Engineer: The target is a bacterial mitomycin resistance protein: MPPPRPESSRSPLLKLQVLPNVGASVAGDLVRLGILSPAQLKGRDPYRMYDQLCRKDGVRHDPCLIDVFISITEIARGKRAQPWWHFTARRKAALKKRGSASMR

The starting design is a 78-residue minibinder: QLSLSSEAAFREYVNFFRRIARRFGIDASEAIIAEMARRMEENGPRGMPYDPRTPTSDDDDDPPKRARRALLRLIRRS

Computed backbone of the complex, before any changes:
Amino acid sequence: MPPPRPESSRSPLLKLQVLPNVGASVAGDLVRLGILSPAQLKGRDPYRMYDQLCRKDGVRHDPCLIDVFISITEIARGKRAQPWWHFTARRKAALKKRGSASMR
Amino acid sequence: QLSLSSEAAFREYVNFFRRIARRFGIDASEAIIAEMARRMEENGPRGMPYDPRTPTSDDDDDPPKRARRALLRLIRRS
Repeated sequence: MPPPRPESSRSPLLKLQVLPNVGASVAGDLVRLGILSPAQLKGRDPYRMYDQLCRKDGVRHDPCLIDVFISITEIARGKRAQPWWHFTARRKAALKKRGSASMR
Repeated sequence: QLSLSSEAAFREYVNFFRRIARRFGIDASEAIIAEMARRMEENGPRGMPYDPRTPTSDDDDDPPKRARRALLRLIRRS
């Protein structure tokens, strides 16, 4: 399906780039996930967002993208903005726990 | 606390790559640091090279080690 209006498609990309840690590339990822504004991050799970993007694109995306998704979903929950690399330890621990549970 | 407006974000990326260069003993010019910061501002983590077709090592999963590799690669190309 072609987009309804080109200006509408470009507007979500610009709106999303006001988010900390989000440049043009990550904004495109968010649009492909159906997230067209920062408000639509409320209640989203950053690990599910990553899994959905990988399934949609048929590739394993950069795992540091999870750190960005954590940072912006934290902001949507009212937490302060932080650089995305501050969340790497949390992400690694969470993924290790999920991998351990799956193998046990 | 840290604001990530576009100016503040760029400065934070510059500081990140400066710390990495210091930590790993890399002699990176300010021009190299600024270029890596610009790539990260535009592309997020993917401003540091990553191959999605290859299983990641711990280095690909670790921002400081990825930044080290990205700086060294850019220095070699400049």

What does the site look like?

Analyst: It centers on the target's Trp84 and Trp85, which the binder surrounds with Tyr13, Phe16, Met40, Pro45, Met48 and Pro63. Nearby, the target's Asp29, Asp62, Arg91 and Lys92 form salt bridges. Every structure and effect here comes from a prediction model, with nothing measured. Mutated residues are always the binder's, and their partners the target's.

Engineer: Leu2 grazes Ala81, and Pro52 grazes Arg60. If Leu2Met + Pro52Arg were made, would predicted binding suffer?

Analyst: No, it would hold steady. Met2 has no stable partner, and Arg52 hydrogen-bonds to the backbone of Arg60, while the binder's Asp61 loses its backbone bond to Arg91. The changes may offset each other. The starting design remains the current lead.

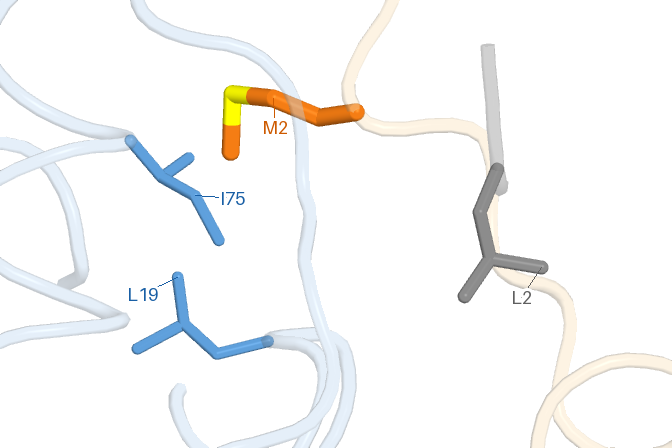
Leu2Met with the target's Leu19 and Ile75, the old binder overlaid on the new pose, showing the old side chain in gray, the new in orange and target residues in blue. In every panel, a dashed line is a polar contact in that particular model; the text counts only contacts that most of the models share.

Engineer: Neither Ala9 nor Ile26 has a stable partner. Will Ala9Met + Ile26Val let the binder engage the target more strongly?

Analyst: Yes, more strongly in the prediction, and this becomes the current lead. Met9, in the first helix, rests against Pro20 and Pro83, while Val26 makes no lasting contact. A long, nonpolar side chain reaching proline rings is the likely gain, though the mutations come together.

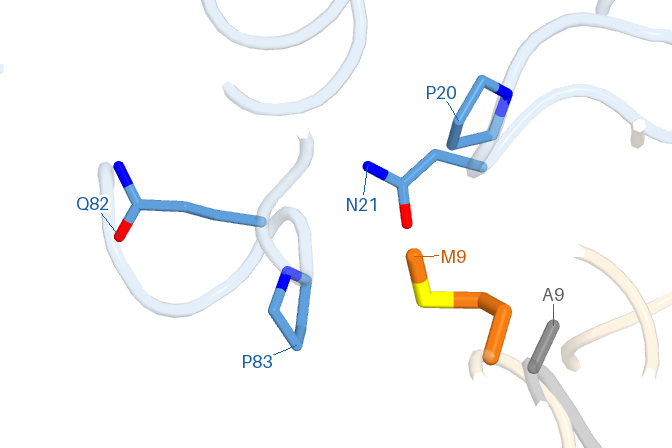
Ala9Met with the target's Pro20, Asn21, Gln82 and Pro83.

Engineer: Tyr50, in a loop, lies against the target's Asp62 and Pro63, and Arg66 pairs with that same aspartate. Tyr50Ile + Arg66Trp: keep or toss, binding-wise?

Analyst: Toss; predicted binding worsens sharply. Ile50 loses touch, and Trp66 trades the salt bridge for packing on Trp84. The pose shifts, and the binder's Met48 and Pro63 leave Trp84, perhaps displaced by the bulky new ring.

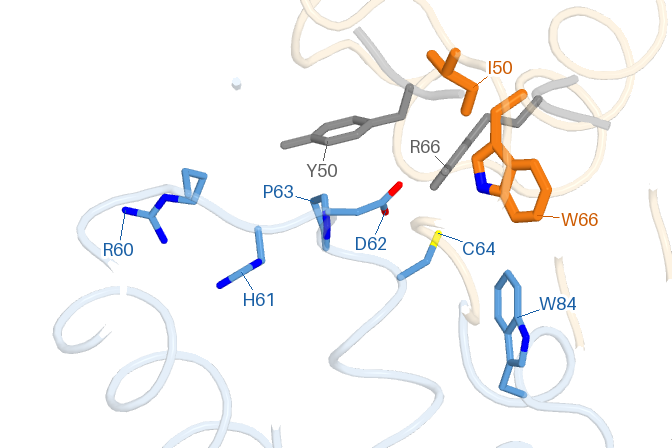
Tyr50Ile + Arg66Trp with the target's Asp62, Pro63 and Trp84.

Engineer: Leu2 is free and Met48 covers Trp84. Asp61 touches the target's Pro63, pairs with Arg91 and makes a backbone bond to Lys92. Would Leu2Met + Met48Gln + Asp61Gln hurt predicted binding?

Analyst: Yes, badly. Met2 stays free, Gln48 only brushes Trp84, and Gln61 has a backbone bond to Arg91 but no salt bridge. A polar amide probably covers tryptophan poorly, though the blame isn't isolated.

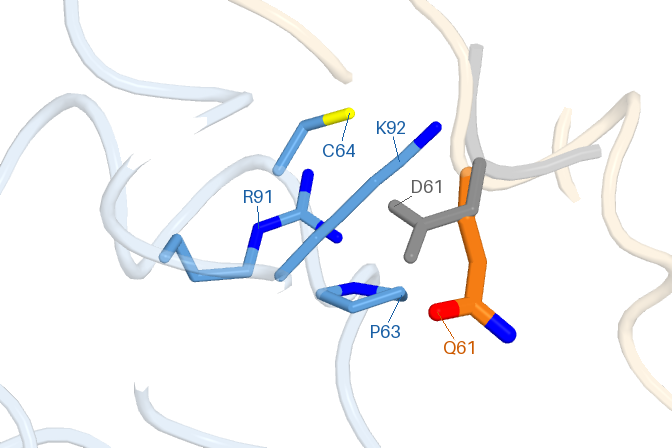
Asp61Gln with the target's Pro63, Arg91 and Lys92.

Engineer: Glu42 bonds backbone to backbone with Ala24 and Ser25, and Pro45 nestles against Cys64, Val68 and Trp84. Will Glu42Leu + Pro45Met strengthen engagement?

Analyst: No, it is predicted to be far weaker. Leu42 keeps only the Ala24 bond, and Met45 reaches the target's Asp62 and Leu65 but leaves Val68. Proline's rigid ring may be what shapes this loop to fit.

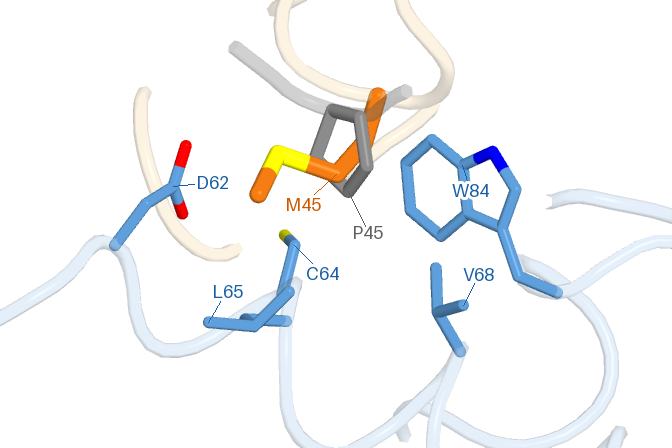
Pro45Met with the target's Asp62, Cys64, Leu65, Val68 and Trp84.

Engineer: Met9 sits on Pro20 and Pro83, Ile32 has no partner, and Arg66 pairs with the target's Asp62. Met9Leu + Ile32Thr + Arg66Lys: keep or toss?

Analyst: Either. Predicted binding is about the same, so the current lead stays. Leu9 holds both prolines and adds Asn21, Thr32 stays free, and Lys66 retains the salt bridge and touches Cys64. The interface chemistry is largely conserved, which probably explains it.

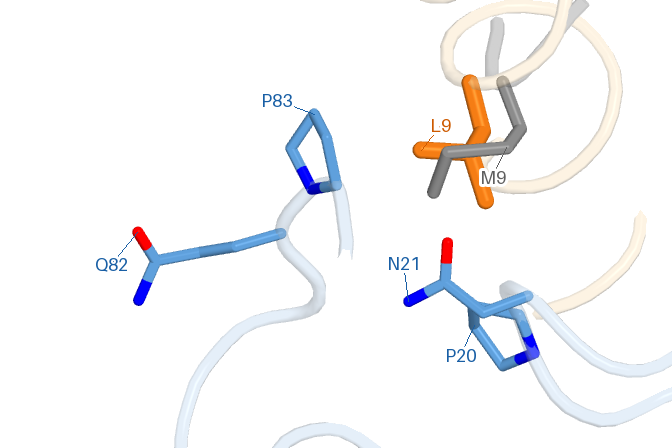
Met9Leu with the target's Pro20, Asn21 and Pro83.

Engineer: Glu12 rests on Pro83. Arg46 bonds to Ser25, pairs with Asp29 and touches the target's Asp62, Arg66's partner. With Glu12Ala + Arg46Ile + Arg66His, would predicted binding suffer?

Analyst: Yes, severely. Ala12 touches Trp85 and His66 hydrogen-bonds to the target's Asp62, but Ile46 merely grazes that aspartate and loses Ser25 and Asp29. Removing positive charge from this acidic patch is the likely cost.

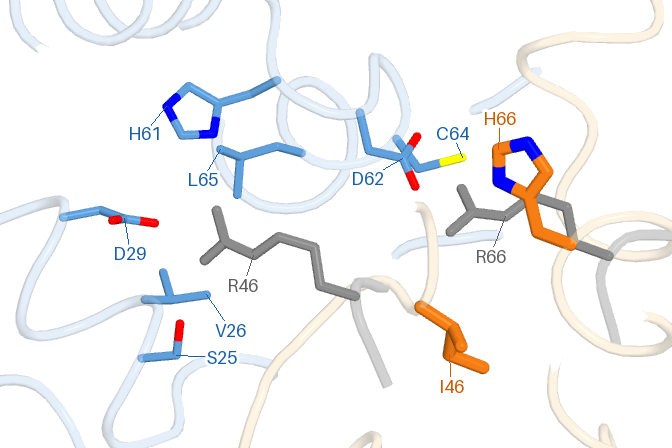
Arg46Ile + Arg66His with the target's Ser25, Asp29 and Asp62.

Engineer: Gln1 is free, Asp61 holds Arg91 and Lys92, and the binder's Asp62 brushes Lys92. Will Gln1Lys + Asp61Tyr + Asp62Lys give a stronger hold?

Analyst: No, about as strong in the model. Lys1 is free, Tyr61 keeps only the target's Pro63, and Lys62 still brushes Lys92. The binder's Asp58 now pairs with Lys92, possibly compensating for the lost Arg91 bridge.

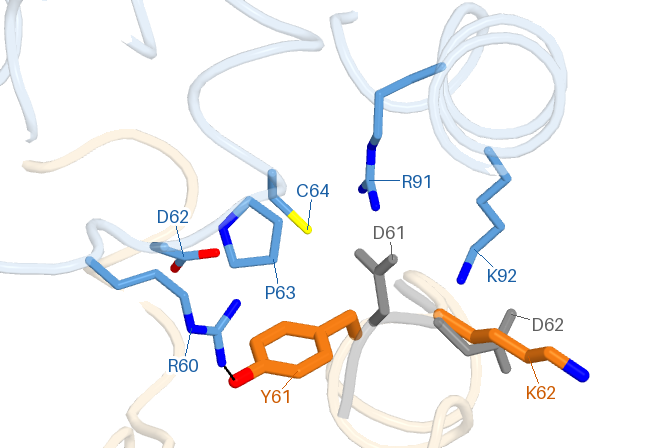
Asp61Tyr + Asp62Lys with the target's Pro63, Arg91 and Lys92.

Engineer: Tyr13 and Phe16 both press on Trp85, and Asp58 lightly touches Lys92 in the current lead. Tyr13Leu + Phe16Leu + Asp58Gln: keep or toss?

Analyst: Toss; predicted binding falls steeply. The model cannot place this variant with confidence, so its contacts are unknown. Plausibly, leucines cannot replace broad aromatic rings against tryptophan.

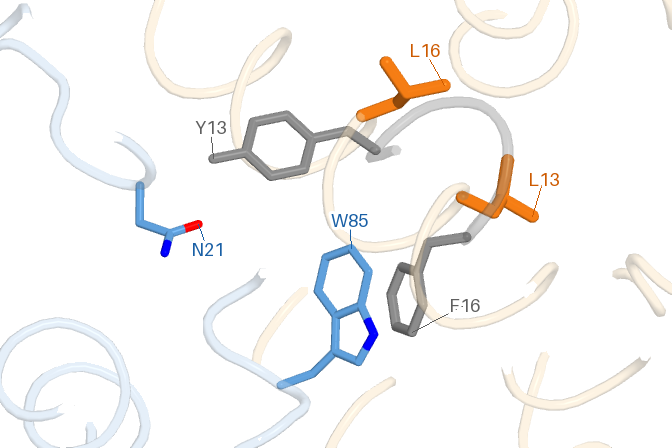
Tyr13Leu + Phe16Leu with the target's Asn21 and Trp85.

Engineer: Arg19 skims Trp85, and the binder's Pro63, in its third helix, fits against Trp84, Trp85 and Thr88. Would Arg19Glu + Pro63Phe harm predicted binding?

Analyst: Yes, it would suffer. Glu19 has no stable partner, and Phe63 touches Cys64 and Trp84 but gives up Trp85 and Thr88. The larger ring seems unable to sit where proline does.

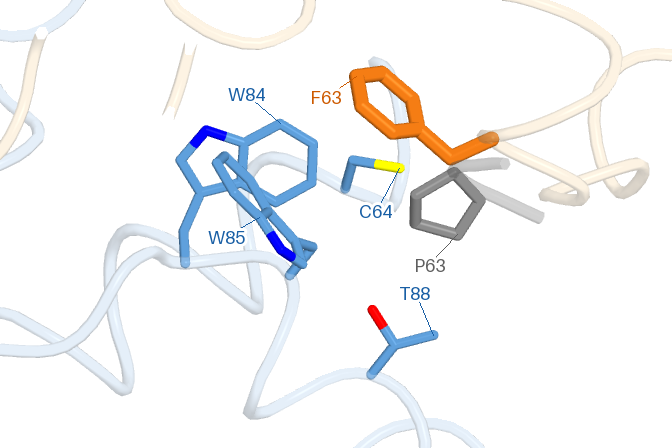
Pro63Phe with the target's Cys64, Trp84, Trp85 and Thr88.

Engineer: Met40, in the second helix, spans both tryptophans, and Arg46 holds Ser25 and Asp29. Will Met40Glu + Arg46Leu improve engagement?

Analyst: No, the model has it much weaker, with a shifted pose. Glu40 packs and hydrogen-bonds with Trp84 but leaves Trp85, and Leu46 loses its contacts. Both charge against an aromatic surface and the missing salt bridge could be responsible.

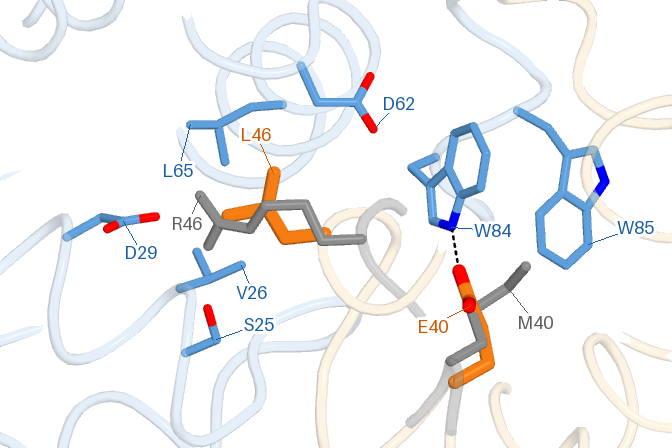
Met40Glu + Arg46Leu with the target's Ser25, Asp29, Trp84 and Trp85.

Engineer: Glu12 touches Pro83, Asn43 touches Ser25, and Met48 covers Trp84. Glu12Ala + Asn43Gln + Met48Ile: keep or toss?

Analyst: Either. Predicted binding barely moves, and the current lead stands. Ala12 and Gln43 make only glancing contacts, while Ile48 still covers Trp84. That suggests position 48 mainly needs nonpolar bulk, and that Glu12Ala contributes little to the earlier Arg46Ile variant's decline.

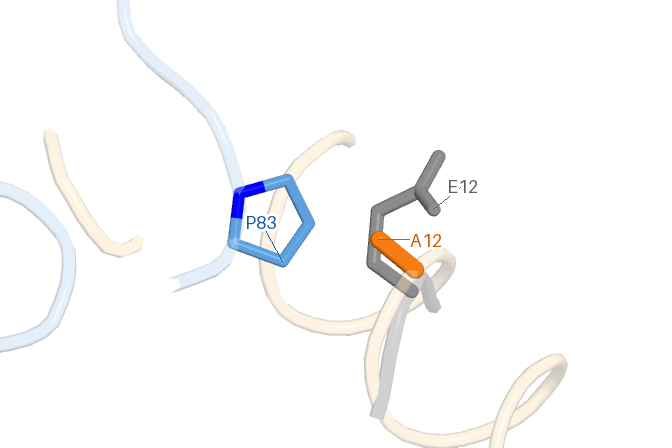
Glu12Ala with the target's Pro83.

Engineer: Glu12 meets Pro83, Tyr13 meets Trp85, and Glu42's backbone meets Ala24 and Ser25. If Glu12Met + Tyr13Val + Glu42Phe were made, would predicted binding suffer?

Analyst: Yes, greatly. All those contacts survive, and Phe42 adds packing on Ala24, so the contacts don't explain it. Valine may simply cover less of Trp85 than tyrosine does.

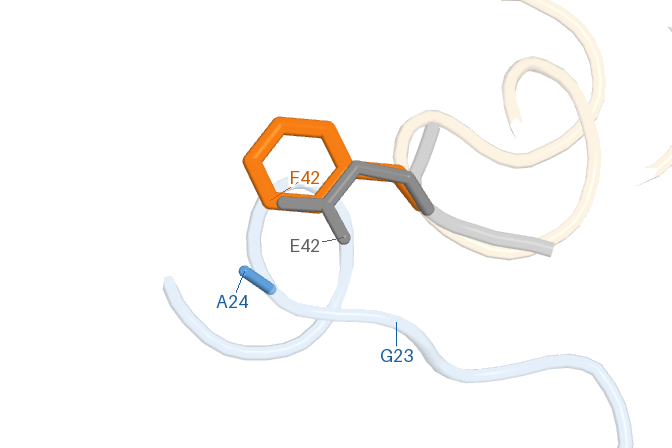
Glu42Phe with the target's Gly23 and Ala24.

Engineer: Leu2 is free, the binder's Pro63 meets both tryptophans and Thr88, and Arg66 has its salt bridge. Will Leu2Lys + Pro63Ser + Arg66Tyr tighten the hold?

Analyst: No, it is predicted to loosen considerably. Lys2 and Tyr66 have no lasting partners, and Ser63 only grazes Trp84. Small, polar serine probably leaves the tryptophans poorly covered, though Tyr66 may contribute.

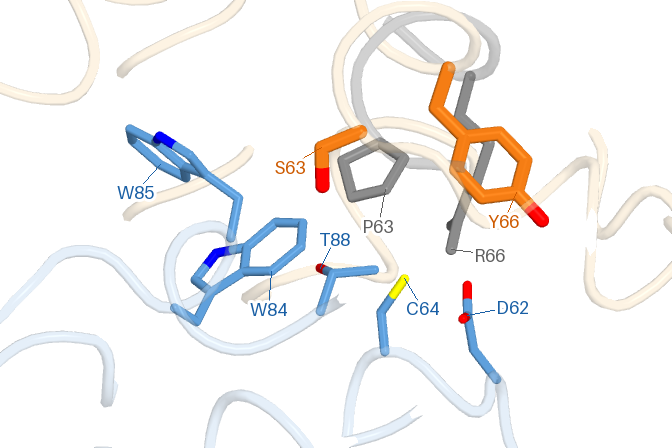
Pro63Ser + Arg66Tyr with the target's Asp62, Trp84, Trp85 and Thr88.

Engineer: Arg19 skims Trp85, and Pro45 sits against Cys64, Val68 and Trp84. Arg19Tyr + Pro45Val: keep or toss?

Analyst: Toss; predicted binding worsens markedly. Tyr19 makes no stable contact. Val45 keeps proline's partners and adds Leu65, yet the binder's Met40 leaves Trp85 and its Glu42 loses Ser25. Changing the proline may disturb the neighboring backbone.

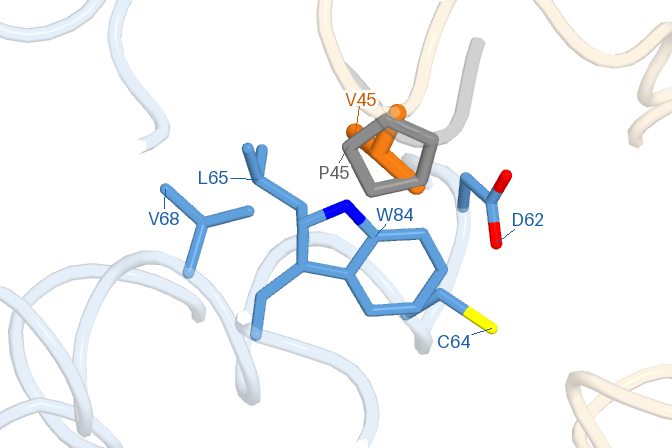
Pro45Val with the target's Cys64, Leu65, Val68 and Trp84.

Engineer: Glu12 rests on Pro83, Gly44 has no partner, and Asp61 holds Arg91 and Lys92. Would Glu12Leu + Gly44Met + Asp61Tyr cost predicted binding?

Analyst: Yes, heavily. Leu12 keeps Pro83, Met44 is free, and Tyr61 touches only the target's Pro63. The binder's Met9, Met40 and Glu42 each lose contact with a partner. Asp61Tyr is tolerated in an earlier combination, so I suspect the glycine, which may permit a turn before Pro45.

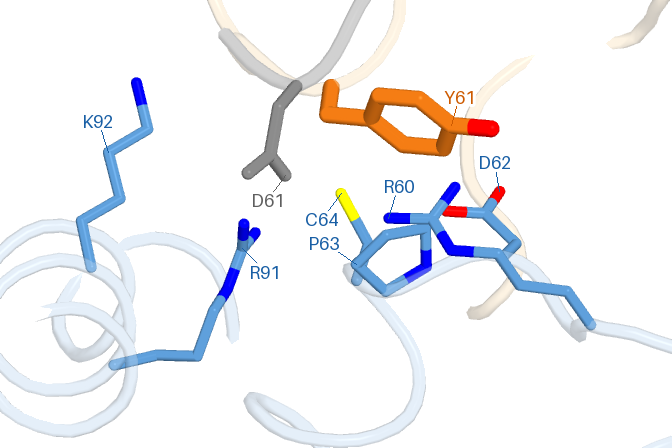
Asp61Tyr with the target's Pro63, Arg91 and Lys92.

Engineer: Asp61 pairs with Arg91, and Arg66 with the target's Asp62. Will Asp61Asn + Arg66Ala make the binder engage more strongly?

Analyst: No, about as strongly by prediction, so the current lead stays. Asn61 makes a backbone bond to Arg91, Ala66 has no partner, and both salt bridges vanish. They appear dispensable, so the earlier declines involving these positions probably owe more to accompanying mutations or to bulk at 66.

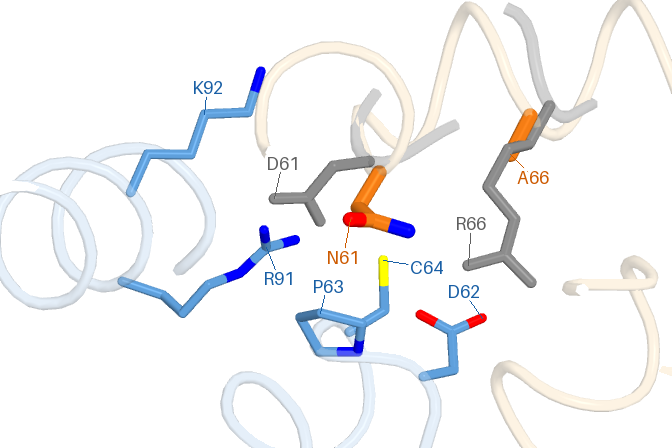
Asp61Asn + Arg66Ala with the target's Asp62 and Arg91.

Engineer: Ser5 and Ser6, in the first helix, have no stable partners, and Asp58 brushes Lys92. Ser5Ala + Ser6Gln + Asp58Glu: keep or toss?

Analyst: Keep; predicted binding improves, making this the current lead. Gln6 hydrogen-bonds to the backbone of Gln17 and packs against Val18. Ala5 grazes Pro20, Glu58 still brushes Lys92, and the binder's Met9 gains Asn21 and Gln82. Glutamine's longer reach is the likeliest cause, though no variant isolates it.

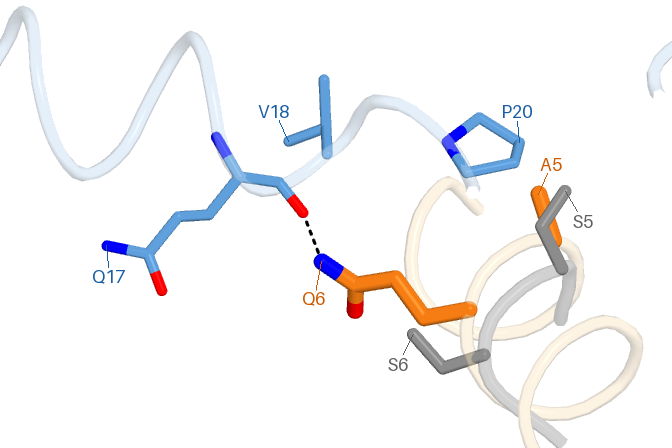
Ser5Ala + Ser6Gln with the target's Gln17, Val18 and Pro20.

Engineer: Pro45 meets Cys64, Val68 and Trp84, and Tyr50 meets the target's Asp62 and Pro63. If Pro45His + Tyr50Leu were made, would predicted binding suffer?

Analyst: Yes, substantially. His45 keeps proline's partners and adds the target's Asp62 and Leu65, while Leu50 loses the target's Pro63. Extra contacts apparently cannot make up for losing proline's shape, tyrosine's ring, or both.

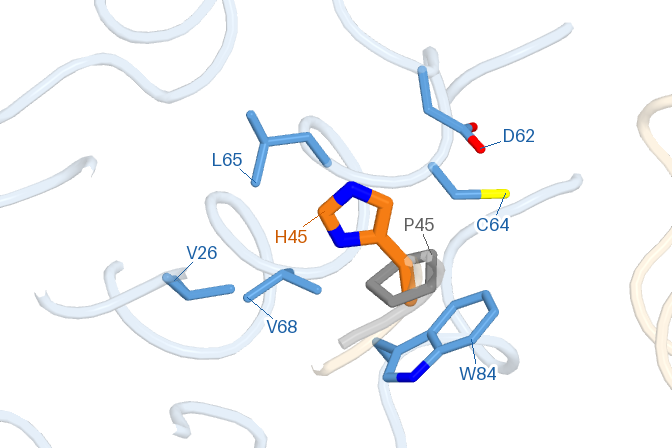
Pro45His with the target's Asp62, Cys64, Leu65, Val68 and Trp84.

Engineer: Which design comes out best?

Analyst: The one carrying Ser5Ala + Ser6Gln + Ala9Met + Ile26Val + Asp58Glu. It has a confidently modelled interface and far better predicted binding than the start: QLSLAQEAMFREYVNFFRRIARRFGVDASEAIIAEMARRMEENGPRGMPYDPRTPTSEDDDDPPKRARRALLRLIRRS

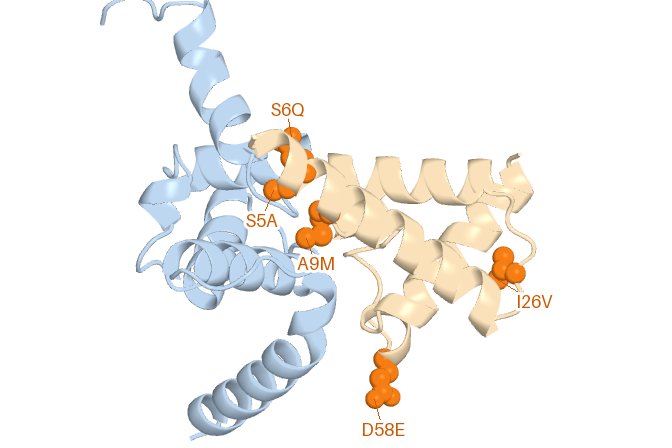
The final complex, with the target pale blue, the binder pale orange and side chains that differ from the start as orange spheres.

Engineer: What does this target want from a binder?

Analyst: The predictions favor a close, largely nonpolar fit around its Trp84 and Trp85. On the binder, that means aromatic rings at 13 and 16, methionine at 40, methionine or isoleucine at 48, and prolines at 45 and 63. They also favor keeping Arg46 for the target's Ser25 and Asp29, and Tyr50 for its Asp62 and Pro63. The gains accompany a wider reach from the first helix, with methionine or leucine at 9 against the target's prolines and glutamine at 6 bonding to its backbone.

The salt bridges from binder positions 61 and 66 look optional. The predictions argue against polar replacements at 40 and 48, a nonpolar residue at 46, rings at 66, and changes to Glu42, Gly44 or either interface proline, even when contacts are gained. Because every variant combines mutations, each single-position preference remains an inference.